# A minibinder against a phage protein

The starting design was a 69-residue minibinder whose five strands lay against a phage protein.

Target: MKIKVWTDSNNRLLNWAYADENRPVGPTDEGFEVIEVDDAVGLYENHASVIDGQVVPDTGYDPDTASPTPEPSEADLANAETMKTVASLTVSNAALIKQVATLTKEAKS

Starting binder: SKKTYKLVSAKVYDRKTGKIIKLDAVAIIDDKGNRIYILFDENGKYLPARYHSSYIDDDDEVGLDVYFN

In silico complex, binder last:
């Protein structure tokens, strides 16, 4: 798989993202390099280096102990679910308004 | 503390299948810029997961390495 990597002057992995598979491997003028990797494992921002077109995680770094995924609070989860629901309803309402306009036009013909 | 909530598209690497899948997510960003992601399955239900996040670019897309149970 192909990824974009942003590095500092010491080849420290600053950021990464998925790349389109038809992007050529190599440096770009967009501030990142495209490299080919086997999987998305070990891509630890600020805790890995890009060496010879490979991502090498820092020896002894364990993200599950050093940077565990935070558990969302009940309030965070409720707010996120509300935001997701509102966004979905906004799209559905826009689609429904279009259907009503179409049906109204057909009834008047 | 003040938090920002942003709807994003998550590209998730599924370690079991080796596939990248797209899921809806909400990024929760604190006033220090720390981020957590609430993932939703294809049915819009909360999907609890462990992940290592990537950068959110200008397309509101995030790459995640997700540990599914």
């Amino acid at each position: 798989m192909k990824i974009k990597v942003w590095t500092d002057s010491n080849n420290r992995l600053l950021n990464w993202a998925y790349a389109d598979e038809n992007r050529p491997v190599g440096p770009t003028d967009e501030g990142f390099e495209v490299i080919e990797v086997d999987d998305a494992v070990g891509l630890y921002e600020n805790h890995a280096s890009v060496i010879d077109g490979q991502v090498v995680p820092d020896t002894g770094y364990d993200p599950d102990t050093a940077s565990p995924t935070p558990e969302p609070s009940e309030a965070d989860l409720a707010n996120a679910e509300t935001m997701k629901t509102v966004a979905s309803l906004t799209v559905s309402n826009a689609a429904l308004i279009k259907q009503v306009a179409t049906l109204t036009k057909e009834a008047k013909s | 503390s003040k938090k920002t909530y942003k709807l994003v598209s998550a590209k998730v690497y599924d370690r079991k299948t080796g596939k990248i899948i797209k899921l809806d997510a909400v990024a929760i960003i604190d006033d220090k810029g720390n981020r957590i992601y609430i993932l939703f399955d294809e049915n819009g239900k909360y999907l609890p997961a462990r992940y290592h996040s990537s950068y959110i670019d200008d397309d509101d897309e995030v790459g995640l390495d997700v540990y599914f149970n």

On one side, binder K3, Y5, V26, I38 and F40 met the target helix running through D76, A80 and K84. On the other, binder K11, Y13, S54, Y55 and L64 met the target strand from N15 to Y18 and its surroundings. Binder R50, Y51 and H52 reached target D64, T69 and Y44.

The structures and binding effects described here all came from computer prediction, and none was measured. Each mutant was built from, and compared with, the working design, meaning the best one up to that point.

## The target strand and the helix opposite

G63S+D65V was predicted to stabilize the complex. Binder G63 and D65 had only grazed the target. The serine now rested on target W16, A17 and Y18 and hydrogen-bonded to the Y18 backbone, while the valine settled against target W16 and A40. Filling a gap and removing a charge beside nonpolar groups could both have helped. This became the working design.

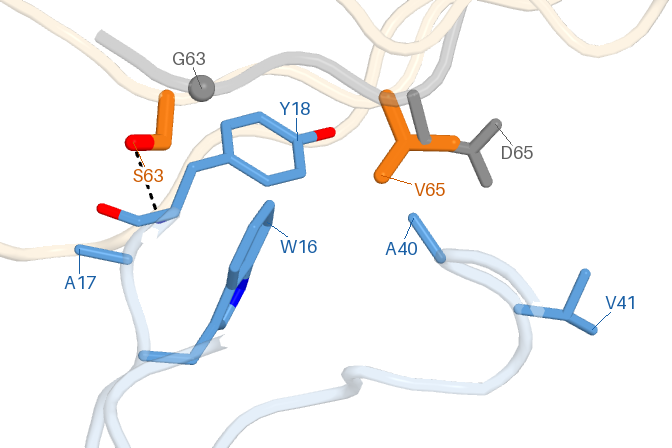
G63S+D65V beside target W16, A17, Y18, A40 and V41, with old side chains gray, new ones orange and target residues blue. Here and below, any dashes link polar atoms that lie close in one sampled model; the description keeps to bonds found in a majority of the models.

D24E+A49V left predicted affinity about the same. The longer acid kept the salt bridge to target K84, and binder position 49 remained at the fringe of target T69. The working design stayed as it was.

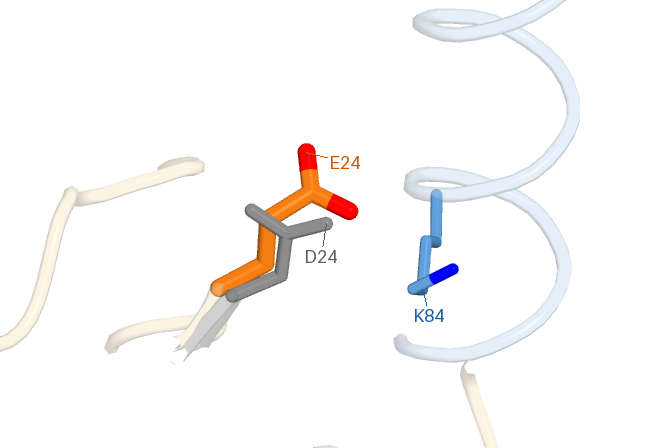
D24E beside target K84.

With S54E+S63Y+Y67F, the modelled interaction got far weaker, and no reliable binding arrangement emerged. Binder S54 and S63 had hydrogen-bonded to the target backbone at W16 and Y18, respectively, whereas binder Y67 had no consistent contact. Larger side chains may not have fitted so close to the target strand.

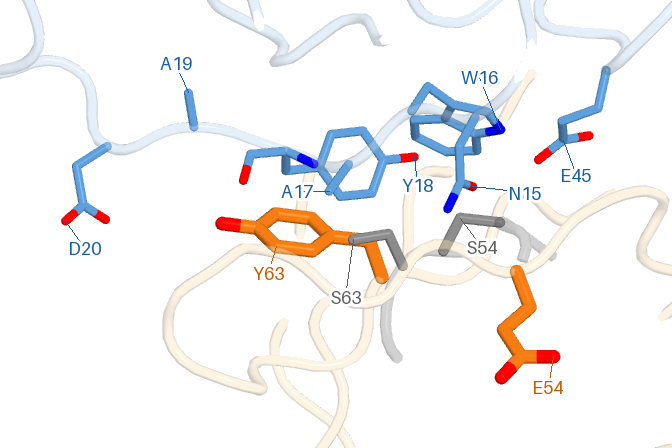
S63Y and S54E laid onto the earlier design's pose, near target N15 to D20 and E45.

Y5F+V12I+L64K underperformed in silico. Without its hydroxyl, binder residue 5 still lay on the target helix but lost its hydrogen bonds to D76 and N79. Binder residue 64 also lost its backbone hydrogen bond to target Y18, while residue 12 stayed peripheral. Either loss could have mattered.

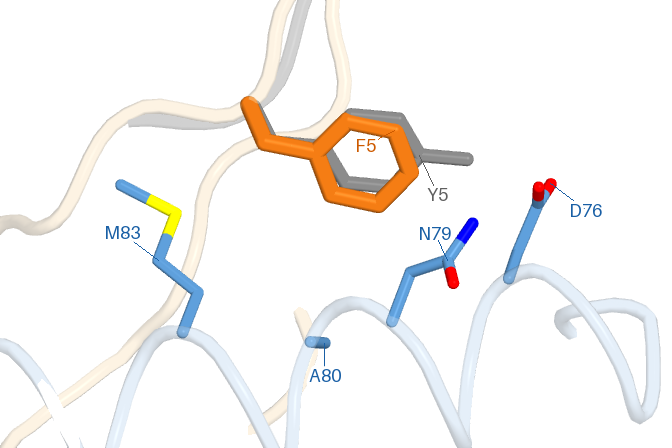
Y5F beside target D76, N79, A80 and M83.

## Around target T69, P72 and D76

Predicted affinity was higher for I28V+A49V+Y51L. Binder V28 still touched target D76, and V49 hardly reached target T69. Binder L51 kept the backbone hydrogen bond to T69 but gave up the tyrosine's packing there. Elsewhere, binder Y5 and I38 gained contact with target D76, and binder R15 hydrogen-bonded to the target A40 backbone. The substituted positions offered no clear explanation, though a small reseating of the binder was possible. All three substitutions entered the working design.

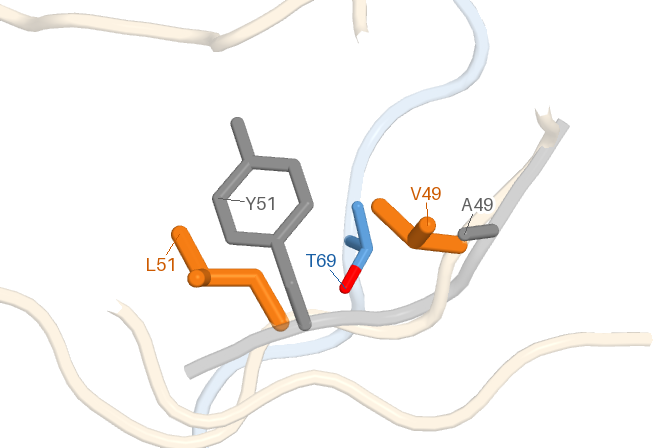
Y51L and A49V beside target T69.

I38M+R50K was predicted to diminish binding. The methionine reached the same target residues as the isoleucine, P72, D76, L77 and A80. The lysine kept the salt bridge to target D64 but lost the arginine's packing, and binder Y13 slipped off target D39 and A40. A rigid, branched side chain and a broad guanidinium group may have fitted these sites more snugly.

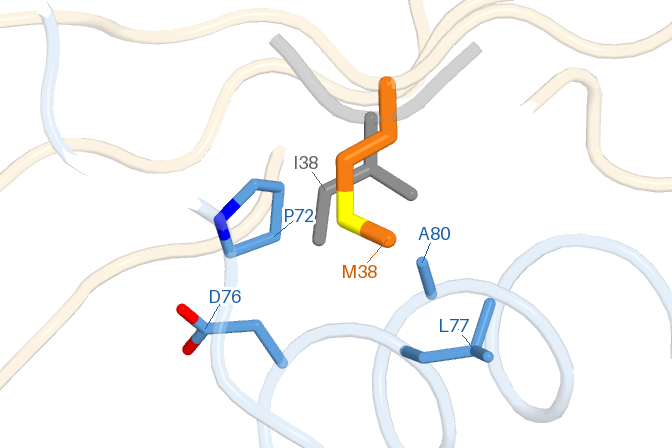
I38M among target P72, D76, L77 and A80.

K3R+V12A+L51A also underperformed in silico. Arginine preserved the salt bridge to target D76, and binder residue 12 had little contact to lose. Binder A51, however, no longer made the backbone hydrogen bond to target T69, and neighbouring binder H52 lost its hydrogen bond to target D64. A side chain larger than alanine may have helped hold this binder strand in place.

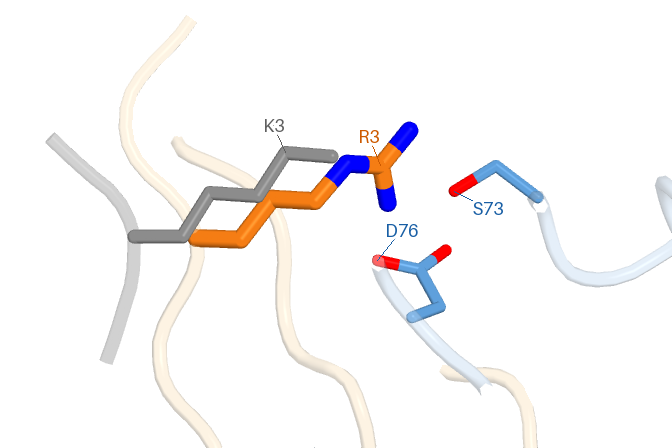
K3R near target S73 and D76.

## Polar contacts across the interface

H52F+S53M was predicted to destabilize the complex severely, leaving no dependable pose. Binder H52 had nestled against target Y44 and P63 while hydrogen-bonding to D64. Binder S53 had hydrogen-bonded to target W16 and the L43 backbone. Phenylalanine and methionine could not reproduce those bonds, and their extra bulk probably crowded the site.

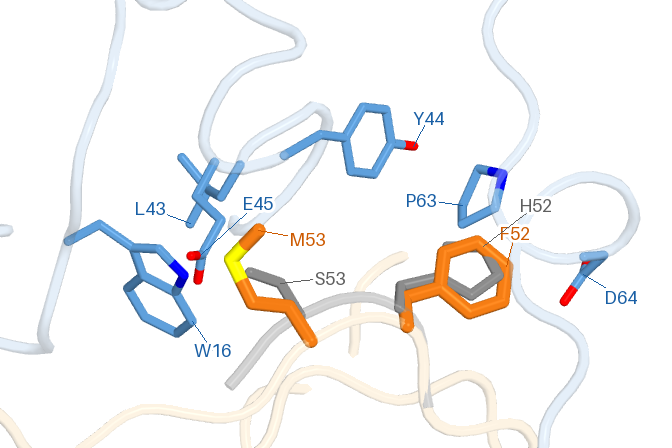
S53M and H52F laid onto the earlier design's pose, among target W16, L43, Y44, E45, P63 and D64.

Predicted affinity was far lower for Y5K+L7E+V12I, and the model could not place the binder with confidence. Binder Y5 had combined hydrogen bonds to target D76 and N79 with packing that extended to M83, and binder L7 had lain at the edge of target M83 and A87. Removing the ring and placing charges by this partly nonpolar helix face were likelier causes than the conservative V12I.

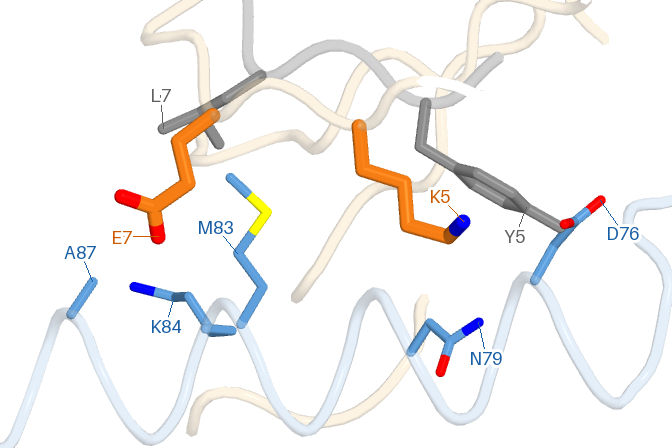
Y5K and L7E near target D76, N79, M83, K84 and A87.

Y13K+S53Y+S63I made the modelled interaction much weaker, and the binder shifted. Binder Y13 had covered target M1, Y18, D39 and A40, but the lysine found no lasting partner, and neither did binder I63. Binder Y53 leaned on target Y44 in place of the serine's hydrogen bonds. The result was consistent with a need for small residues at 53 and 63, although the lost ring at 13 could also have been responsible.

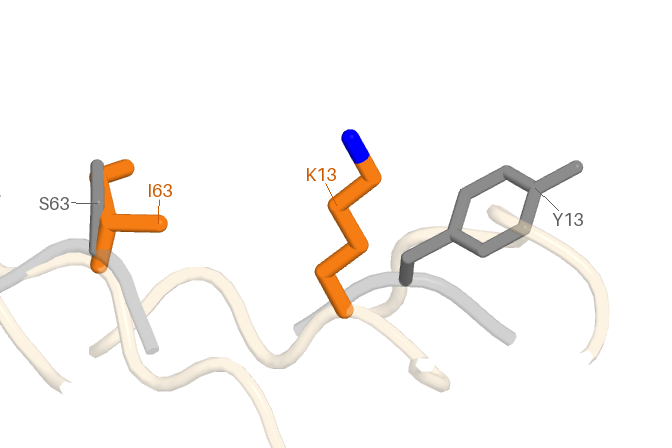
Y13K and S63I, with the old binder laid onto the new pose and no target residue close enough to be drawn.

## Packing against the helix and W16

F40Q+Y55D+L64G was predicted to diminish binding sharply. Binder F40 had lain across target A80, E81 and K84, whereas glutamine only brushed K84. Binder Y55 had spanned target W6, N15, W16 and A17, whereas aspartate reached only N15. Binder G64 kept the backbone hydrogen bond to target Y18, so the loss of aromatic packing seemed the more likely cause.

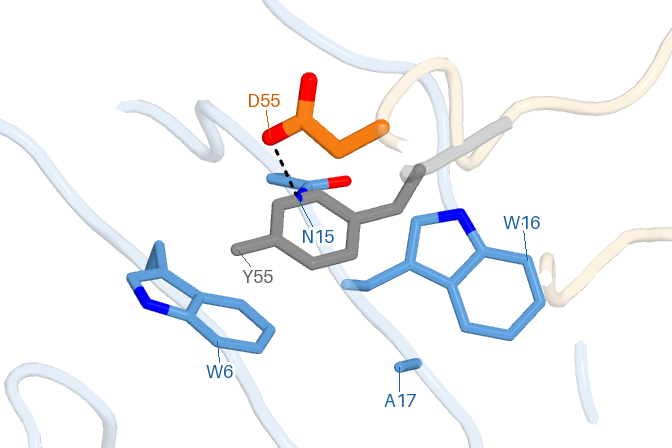
Y55D beside target W6, N15, W16 and A17.

I38V+Y46I+S63M fell far below the working design in silico and yielded no trustworthy pose. Binder I38 and Y46 had together covered target P72 and L77, and shorter side chains may have left that patch underfilled. Methionine also removed the hydroxyl at binder position 63, where tyrosine and isoleucine had likewise accompanied large predicted losses.

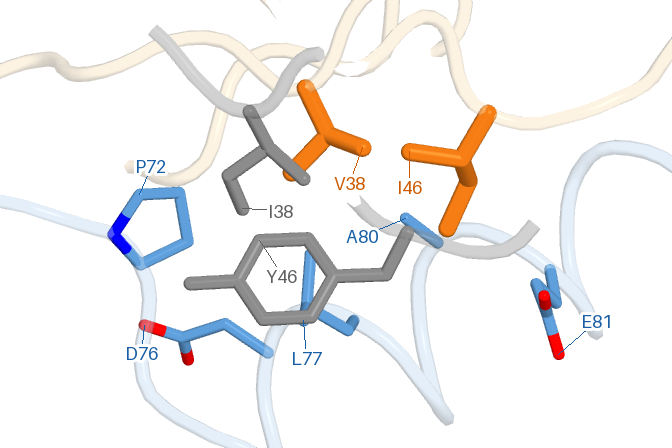
I38V and Y46I near target P72, D76, L77, A80 and E81.

## Near the target's acidic residues

R15Y+L51K was predicted to destabilize the complex greatly. Binder R15 had formed a salt bridge with target D39 and a hydrogen bond to the A40 backbone, and tyrosine replaced neither. Binder K51 traded the backbone bond with target T69 for contacts with P63 and the S67 backbone, while binder H52 came away from target P63 and D64. The lysine may have displaced its neighbour.

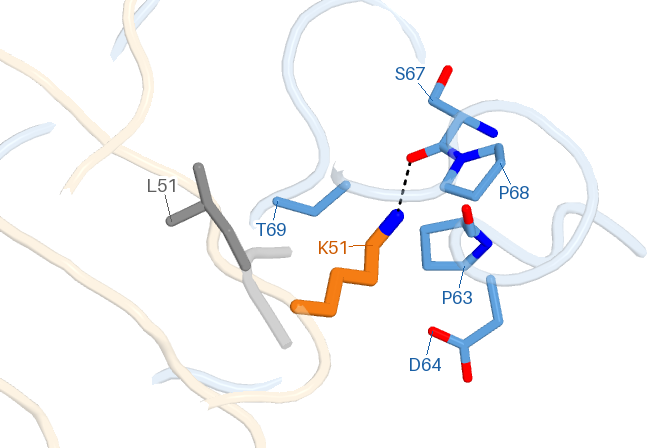
L51K near target P63, D64, S67, P68 and T69.

For K6L+Y46M+H52V, predicted affinity was much lower. Binder residue 6 remained marginal, and M46 kept target L77 but lost P72. Binder V52 held none of the histidine's contacts, and binder S53 let go of target W16. As with phenylalanine at 52, a purely nonpolar side chain seemed a poor match for a site that included target D64.

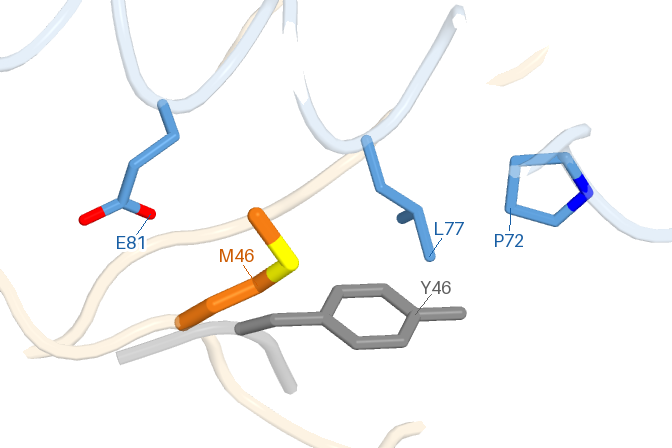
Y46M near target P72, L77 and E81.

The modelled interaction got weaker with K3N+Y5R+Y55K. Binder N3 lost the salt bridge to target D76. Binder R5 still lay on target N79 and M83 but lacked the tyrosine's hydrogen bonds, and binder K55 kept target W16 and A17 while losing W6 and N15. The long side chains perhaps stood in for the rings, but only in part.

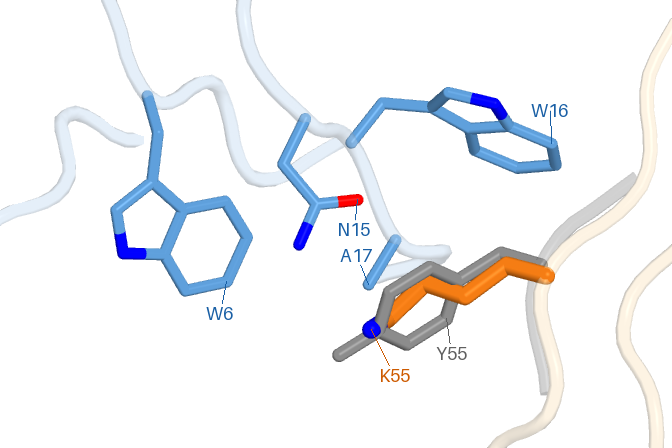
Y55K beside target W6, N15, W16 and A17.

K6M+R15I was predicted to diminish binding greatly, and the binder moved. Binder residue 6 still scarcely reached target M83. Binder I15 lay against target A40 and V41 and made a backbone hydrogen bond with A40, but the salt bridge to D39 was gone, and binder K11 and Y13 lost contacts too. Together with the tyrosine mutant, this suggested that arginine helped anchor the loop.

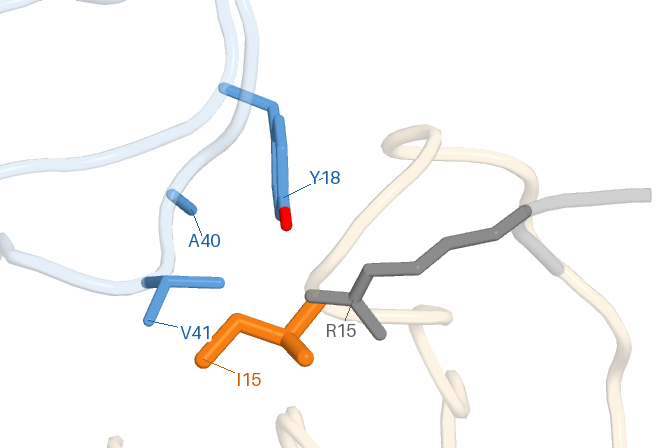
R15I near target Y18, A40 and V41, with the old binder laid onto the new pose.

## The helix at K84

D24E+F40Q underperformed by a wide margin in silico. Binder Q40 hydrogen-bonded to target K84 but no longer covered A80 and E81, and binder E24 touched K84 without a salt bridge. Since D24E had been tolerated alongside A49V, and F40Q had appeared in another large predicted loss, the missing phenyl ring was the likelier cause.

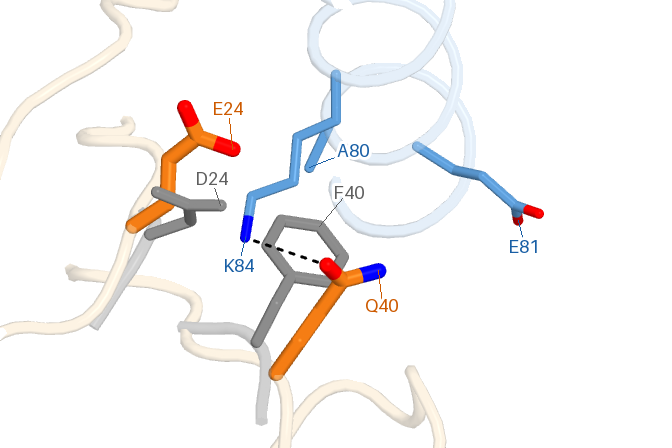
F40Q and D24E beside target A80, E81 and K84.

## What this target wants from a binder

The best design overall carried I28V+A49V+Y51L+G63S+D65V. Its modelled interface was confident, and its predicted affinity was far higher than that of the starting design.

Final binder: SKKTYKLVSAKVYDRKTGKIIKLDAVAVIDDKGNRIYILFDENGKYLPVRLHSSYIDDDDEVSLVVYFN

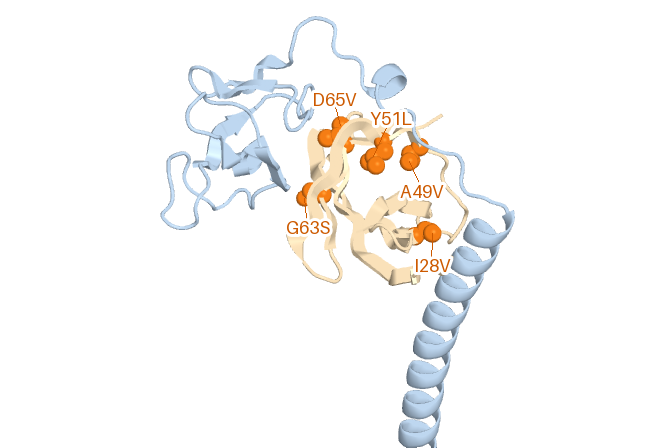
The final complex, with the target pale blue, the binder pale orange and side chains that differ from the start shown as orange spheres.

Because substitutions came in groups, the preference at any one position remained an inference. Along the target helix and nearby P72, the predictions favored broad packing from binder Y5, I38, F40 and Y46, with the Y5 hydroxyl serving target D76 and N79. Around the target strand, they favored rings at binder 13 and 55, small hydrogen-bonding serines at 53 and 63, and a nonpolar valine at 65.

The favored polar pairings were binder R15 with target D39, binder R50 and H52 with target D64, a positive residue at binder 3 with target D76, and an acid at binder 24 with target K84. Binder L51 and L64 added backbone hydrogen bonds to target T69 and Y18.

The predictions argued against bulk at binder 53 and 63, against trading the interface rings for polar or charged side chains, and against giving up R15 or H52 for hydrophobic packing.